# Shaping a nanobody against a type III effector

The target is a type III effector from Gammaproteobacteria, or possibly one domain of it. The site addressed here combines helical surface, a little strand and several loops.

Target sequence: MTNLPQSPENIESFIKRVTTQGNTVEFEQTISLIDSHYEFNACAFKNGEQHNEAGTNLGSCKILAFAKLNNLPEHATLHCFGRYYREDVLLNPKGTDHANIRNFIQFGWQGVSFSQLPLVQKS

Starting nanobody (VHH): EVQLVESGGGLVQPGGSLRLSCAASGGTISTAEMGWFRQAPGKEREFVAAILVPVSLRAYADSVKGRFTISADNSKNTAYLQMNSLKPEDTAVYYCAKQESSGGLDWGQGTLVTVSS

Backbone model:
């Protein structure tokens, strides 16, 4: 039951949608939005107790960096992960998959730090 | 138990090309993140390229952007690293890695790439 167009969104429209209609956002749309507007250079980052080496956990690196740069609240940030958050994690609270999503639920923004900025907005 | 087998390394002249393969068994790559790392003598292992296979999200180290391309073929359960315009500083042992959902990394044994006249 998706009625979303495939046309590229601008950052402002995406932020409004993920913040107010988070259930309509899928992981693939978030990645496409970020790739349309930013150059990505993977880096090491910390998220709660998860220590991510550069080049690992690319989706989490990209999404958490985007959300931090755009001051997204935690609930909107989680919806950027789409079904990985809403299904894989929420429906399986005792699971061990998706460690970065699970750590972000527990520790929030206070637990997130990047060794360097992995996103640079395209001109 | 996931096993990763790299192949395609060898000796190549500067400016040449190689294609590395990483064949996976004991687990699928179609839902995984696959990566290539390299280690030159006397240096720490460094990130080269990665792909989050389900969405074809690719990332590259600055030193290889525009020259290297990572890809995946789900039907062969294999990830590839196409290396073009090779330089002597690309000489290293290249390792494939697969990100497990449980937080671990599976590593291959490595394949040597030597770029020399």
């Amino acid at each position: 039951m998706t009625n979303l167009p495939q046309s590229p969104e601008n950052i402002e429209s995406f932020i409004k949608r993920v913040t107010t209609q988070g259930n309509t956002v899928e992981f693939e749309q978030t990645i496409s939005l970020i790739d349309s507007h930013y150059e990505f250079n993977a880096c090491a980052f910390k998220n709660g107790e998860q220590h991510n080496e550069a080049g690992t956990n690319l989706g989490s690196c990209k999404i958490l960096a985007f959300a931090k740069l755009n001051n997204l609240p935690e609930h909107a940030t989680l919806h950027c992960f789409g079904r990985y958050y809403r299904e894989d994690v929420l429906l399986n609270p005792k699971g061990t998959d998706h460690a970065n999503i699970r750590n972000f639920i527990q520790f929030g923004w206070q637990g997130v730090s990047f060794s360097q900025l992995p996103l640079v907005q395209k001109s | 138990e996931v096993q990763l087998v790299e192949s395609g390394g060898g000796l190549v002249q500067p400016g040449g090309s190689l294609r590395l393969s990483c064949a996976a068994s004991g687990g699928t790559i179609s839902t995984a993140e696959m990566g290539w790392f390299r280690q030159a003598p006397g240096k720490e292992r460094e990130f080269v390229a990665a792909i989050l296979v389900p969405v074809s999200l690719r990332a590259y180290a600055d030193s290889v952007k525009g020259r290297f391309t990572i890809s995946a073929d789900n039907s062969k359960n294999t990830a590839y690293l196409q290396m073009n315009s090779l330089k002597p500083e690309d000489t290293a042992v290249y390792y494939c890695a697969k990100q497990e959902s449980s937080g671990g990394l599976d590593w291959g044994q490595g394949t040597l790439v030597t770029v020399s006249s």

All structures and changes in binding described here come from computation, not measurement. Numbering runs sequentially along each chain rather than following an antibody scheme. Mutations always belong to the binder, and each mutant is compared with the reference, the best design so far.

## CDR3 and the target's loops

The double mutant p.Gln99His/p.Ser101Lys is predicted to bind more weakly than the starting design. In the reference, binder Gln99 grazes target Thr56 and Asn57, while binder Ser101 rests against target Asp97. The mutant cannot be placed reliably on the target, and neither mutation can be blamed alone.

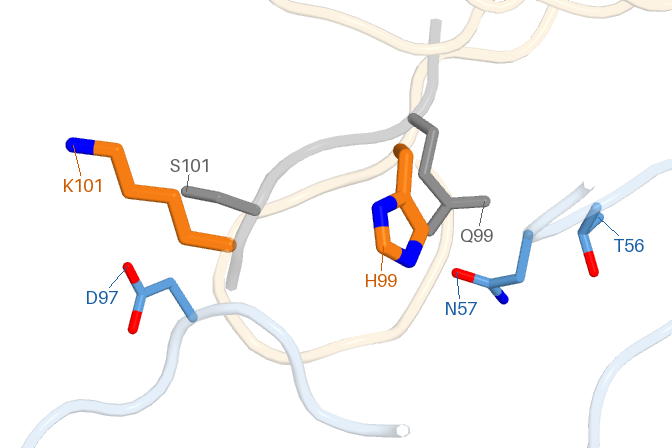
The p.Gln99His/p.Ser101Lys sites with target Thr56, Asn57 and Asp97, showing old side chains in gray, new ones in orange and target residues in blue. Each close-up shows one of several predicted models, with close polar atoms joined by dashes; the discussion ignores those that don't recur across predictions.

On its own, p.Gln99Asn also gives a poorer predicted binder, with no dependable pose. Asparagine keeps the amide but is one carbon shorter, so reach toward target Thr56 and Asn57 may matter.

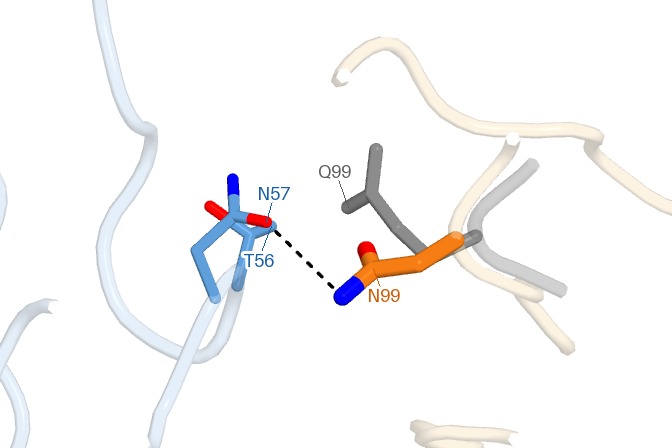
The p.Gln99Asn site beside target Thr56 and Asn57.

## CDR1 and the target's backbone

With p.Glu33Leu, predicted binding weakens. Binder Glu33 lies against target Thr56, Asn57 and Leu58 and hydrogen-bonds to the backbone of the last two. The mutant's placement is uncertain, but a leucine side chain cannot make those bonds, which probably accounts for the loss.

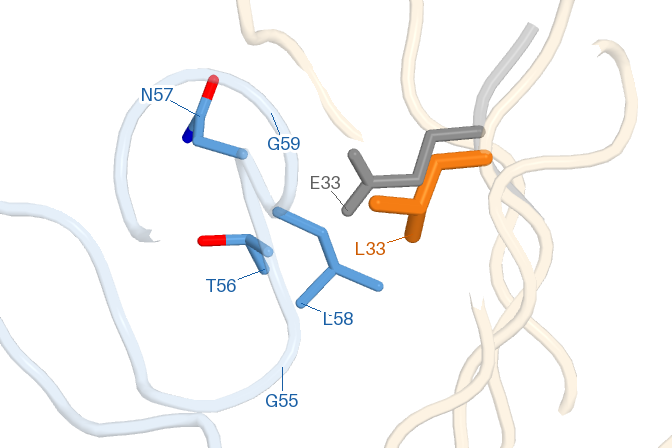
The p.Glu33Leu site with target residues Gly55 through Gly59.

The mutant p.Glu33Phe/p.Ser102Thr is predicted to bind far more weakly and has no trustworthy pose. A bulky ring replaces the hydrogen-bonding glutamate, while CDR3 Ser102, which only brushes target Thr96, gains a methyl group. Losing the backbone bonds is again plausible, though the two effects cannot be separated.

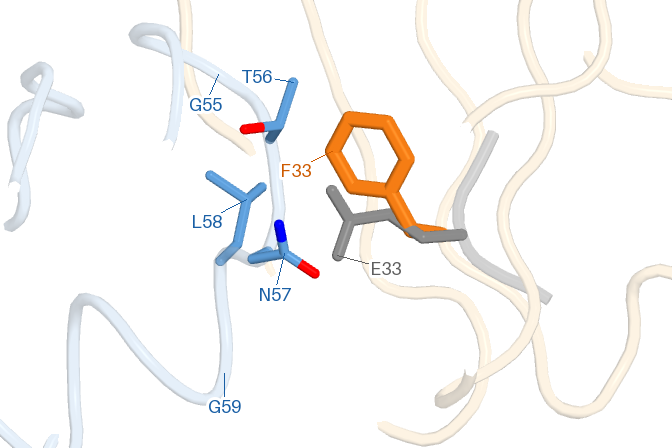
The p.Glu33Phe site with target residues Gly55 through Gly59.

## CDR3 near target Asp97

The mutation p.Ser101Asp yields a far better predicted binder, which becomes the reference. Like the serine, binder Asp101 touches target Asp97, but it also meets target His98 and forms a backbone-to-backbone hydrogen bond with it. Neighbouring binder Ser102 gains a hydrogen bond to target Asn57 and contact with target His98 and Ala99, while binder Glu33 loses its packing against Asn57.

Placing one aspartate beside another looks unpromising by charge alone. The likely benefit is a better seating of the CDR3 loop as a whole.

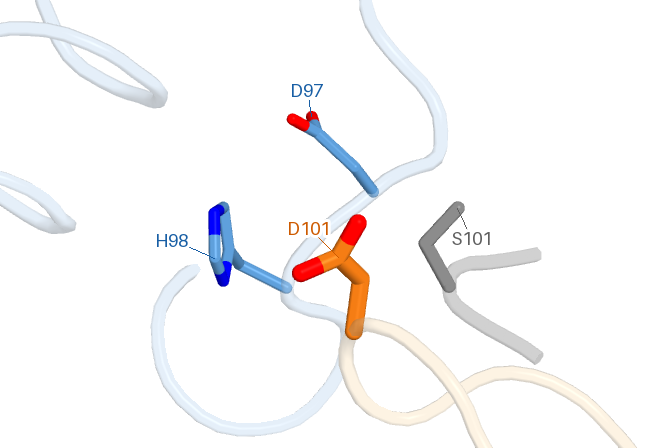
The p.Ser101Asp site with target Asp97 and His98.

## CDR2 by the helices, and the flank of CDR3

Predicted binding is essentially unchanged by p.Leu52Asp/p.Arg58Ile, so the reference stays. Binder Leu52 sits against target Phe27, whereas the aspartate finds no steady partner. Binder position 58 trades a glancing contact with target Phe40 for one with target Leu58.

Elsewhere, CDR2 loses contacts with target Glu28 and Phe40, while the framework gains contact with target Ala42 and a hydrogen bond to the Phe40 backbone. These shifts may offset each other.

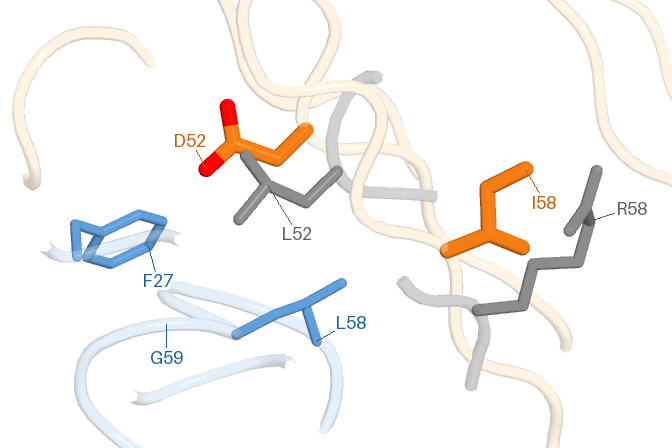
The p.Leu52Asp/p.Arg58Ile sites with target Phe27, Leu58 and Gly59.

Taken alone, p.Arg58Ile makes a much poorer predicted binder. Both side chains merely skim target Phe40. Binder Asp101 loses its packing against target His98, although binder Phe47 and Leu57 pick up target Ala42 and Ile31, respectively. The contacts do not explain why this mutant fares so much worse than the pair.

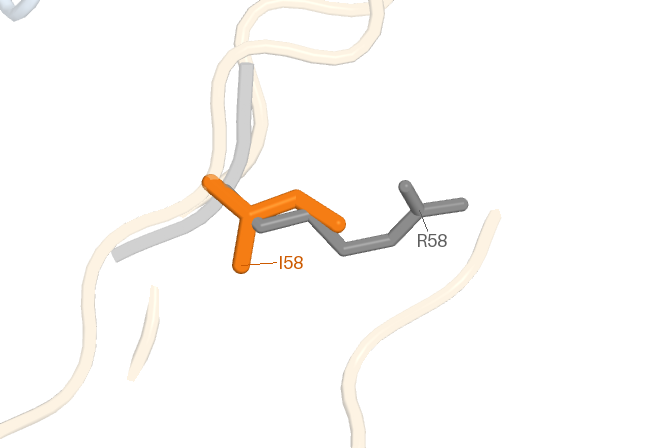
The p.Arg58Ile site, with no target residue near enough to draw.

In CDR3, p.Gly104Pro weakens predicted binding. Neither residue holds a steady contact, yet binder Asp101 and Ser102 both stop packing against target His98, and binder Leu57 shifts from target Phe40 to Ile31. Proline restricts the backbone, so it may act indirectly through loop shape.

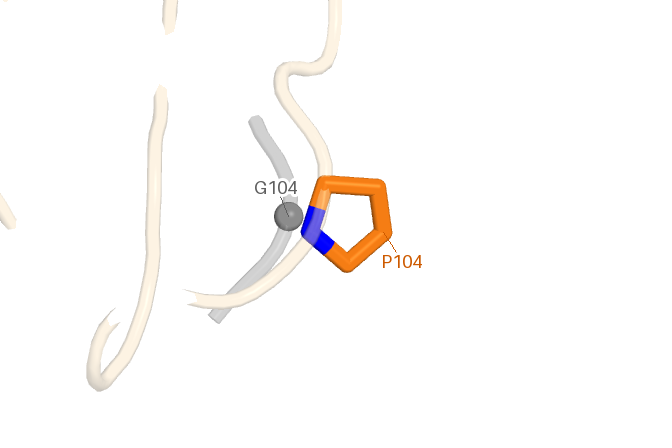
The p.Gly104Pro site, with no target residue within drawing range.

Back in CDR2, the p.Leu52Glu mutant is predicted to bind far more weakly, and no reliable complex emerges. A charged group is a poor chemical substitute for leucine against target Phe27. However, aspartate is tolerated here alongside p.Arg58Ile, so charge alone is an incomplete explanation.

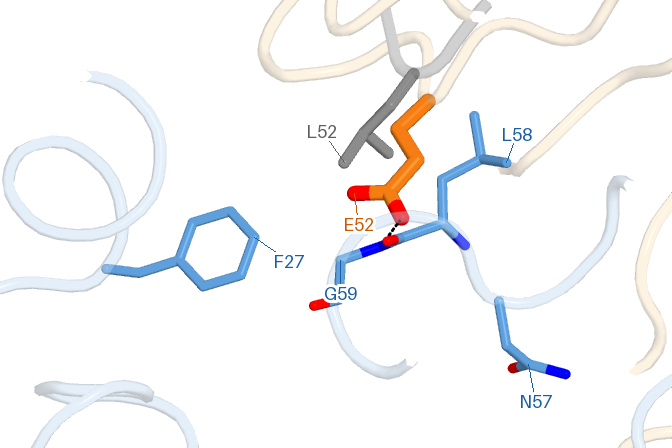
The p.Leu52Glu site with target Phe27, Asn57, Leu58 and Gly59.

## CDR1 along target Gly55 to Leu58

The mutant p.Ala32Ser/p.Glu33Asn is predicted to bind more tightly, and both mutations join p.Ser101Asp in the reference. Binder position 32 has no steady target contact before or after. Binder Asn33 keeps the glutamate's hydrogen bonds to the backbone of target Asn57 and Leu58 and adds one to that of Gly55.

Binder Ala50 and Leu52 gain contact with target Gly55 and Leu58, respectively, while binder Val55 loses target Glu28 and binder Ser102 loses target His98. An amide can both donate and accept hydrogen bonds, which may suit this stretch of backbone, but neither mutation is tested alone.

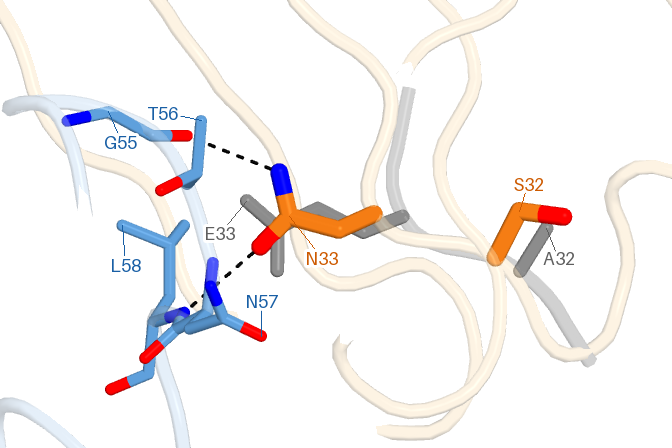
The p.Ala32Ser/p.Glu33Asn sites with target Gly55, Thr56, Asn57 and Leu58.

## Side chains across CDR2 and CDR3

Predicted binding falls sharply with p.Leu52Val/p.Leu105Gln. In the reference, binder Leu52 touches target Phe27 and Leu58, and binder Leu105 lies against target Thr56. Shortening one and making the other polar could weaken both patches, but the pose is uncertain and their shares are unknown.

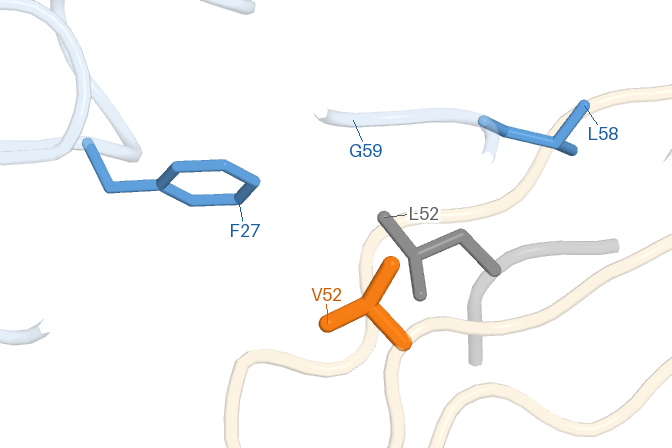
The p.Leu52Val site with target Phe27, Leu58 and Gly59.

A poorer predicted binder results from p.Asp101Leu. The backbone hydrogen bond to target His98 survives, and binder Gln99 even gains contact with target Thr56, so the contacts leave the decline unexplained. Aspartate may simply suit this polar loop environment better.

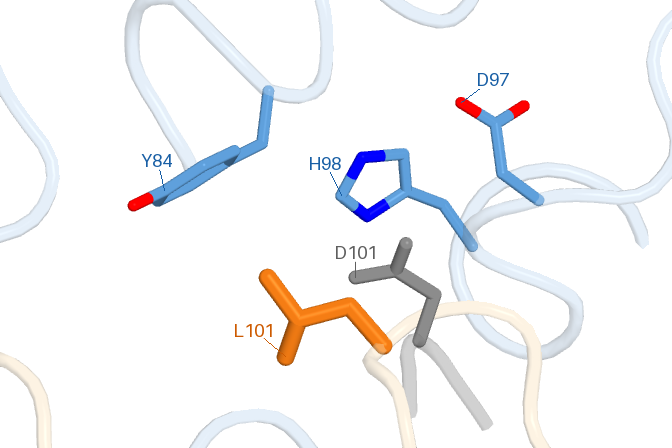
The p.Asp101Leu site with target Tyr84, Asp97 and His98.

The p.Leu57Arg mutant is predicted to bind much more weakly. Binder Leu57, in CDR2, nestles against target Phe40, Leu58 and Lys62. No convincing pose is found with arginine, whose length and positive charge probably sit badly among nonpolar groups and a lysine.

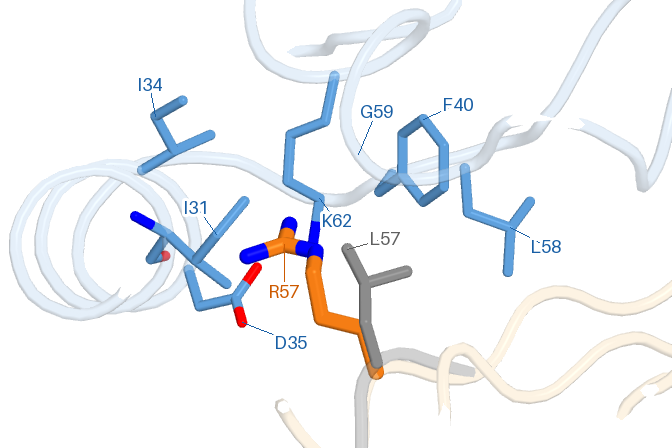
The p.Leu57Arg mutant laid onto the reference pose, with target residues including Phe40, Leu58 and Lys62.

The opposite charge, p.Leu57Asp, also makes a far poorer predicted binder without a dependable pose. Aspartate could in principle pair with target Lys62, but it gives up leucine's nonpolar surface. That both charges fare badly suggests this position relies on hydrophobic packing.

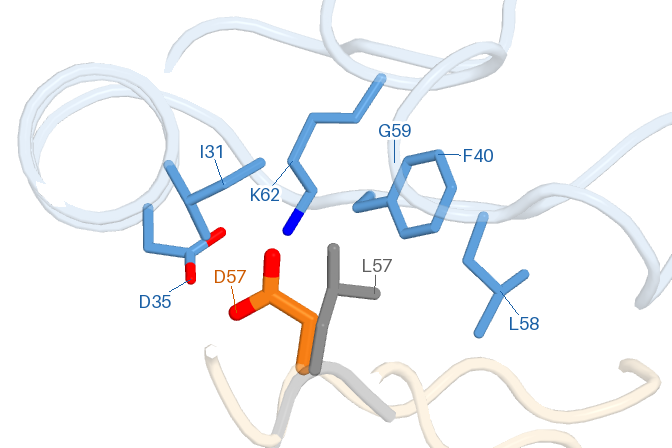
The p.Leu57Asp mutant laid onto the reference pose, with target residues including Phe40, Leu58 and Lys62.

Made in the current reference, p.Gly104Pro gives a better predicted binder and is carried forward. Neither glycine nor proline steadily touches the target, but binder Asp101 gains packing against target Asp97 and a backbone-to-backbone hydrogen bond with target Ala99.

The same mutation is unfavorable without p.Ala32Ser/p.Glu33Asn. One inference is that stiffening CDR3 helps only when the rest of the interface suits the shape imposed.

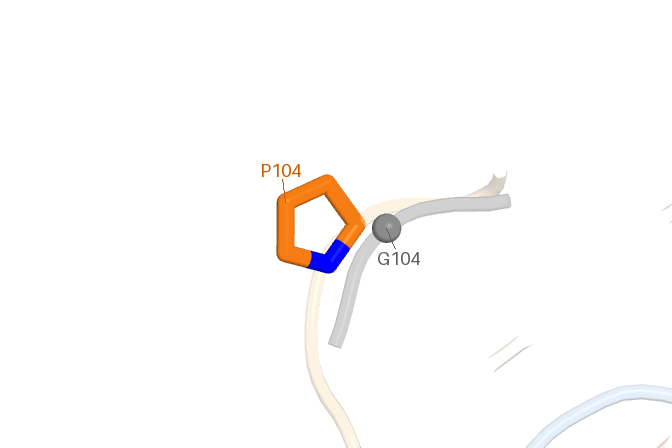
The p.Gly104Pro site, with no target residue close enough to appear.

With p.Ile51Tyr/p.Asp101Ile, the nanobody is predicted to bind far more weakly and cannot be placed with confidence. Binder Ile51, in CDR2, scarcely reaches target Leu58, whereas binder Asp101 engages target Asp97 and Ala99. The result echoes p.Asp101Leu, although the larger tyrosine could also disturb CDR2.

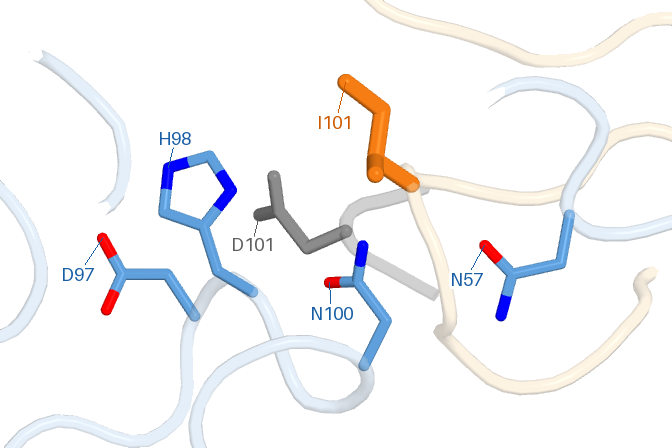
The p.Asp101Ile mutation laid onto the reference pose, with target Asn57, Asp97, His98 and Asn100.

## The whole interface

The best design carries p.Ala32Ser/p.Glu33Asn/p.Ser101Asp/p.Gly104Pro. It is predicted to bind far more tightly than the starting nanobody, and its interface is modelled with confidence.

Final sequence: EVQLVESGGGLVQPGGSLRLSCAASGGTISTSNMGWFRQAPGKEREFVAAILVPVSLRAYADSVKGRFTISADNSKNTAYLQMNSLKPEDTAVYYCAKQEDSGPLDWGQGTLVTVSS

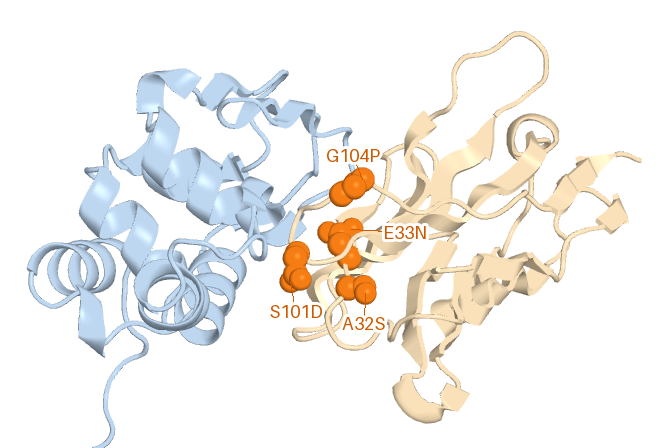
The final complex, with the target pale blue, the binder pale orange and side chains that differ from the start as orange spheres.

The predictions favor a polar side chain at binder position 33 that bonds to the backbone of target Gly55, Asn57 and Leu58, with asparagine, accompanied by binder Ser32, faring best. In CDR2 they favor nonpolar packing: binder Leu52 against target Phe27 and Leu58, and binder Leu57 against target Phe40, Leu58 and Lys62.

In CDR3 they favor Gln99 reaching the backbone of target Asn57, Asp101 pairing backbones with target Ala99, and Ser102 hydrogen-bonding to target Gln50, Asn57 and Asn100. Binder Pro104 helps only with the CDR1 mutations present. Framework contacts, untested by mutation, include a salt bridge from Arg45 to target Glu53 and packing of Phe47 against target Ala42, Ala54 and Gly55.

On the binder, the predictions argue against hydrophobic replacements at 33 or 101, either charge at 57, glutamate at 52, a shorter amide at 99, and isoleucine at 58 on its own.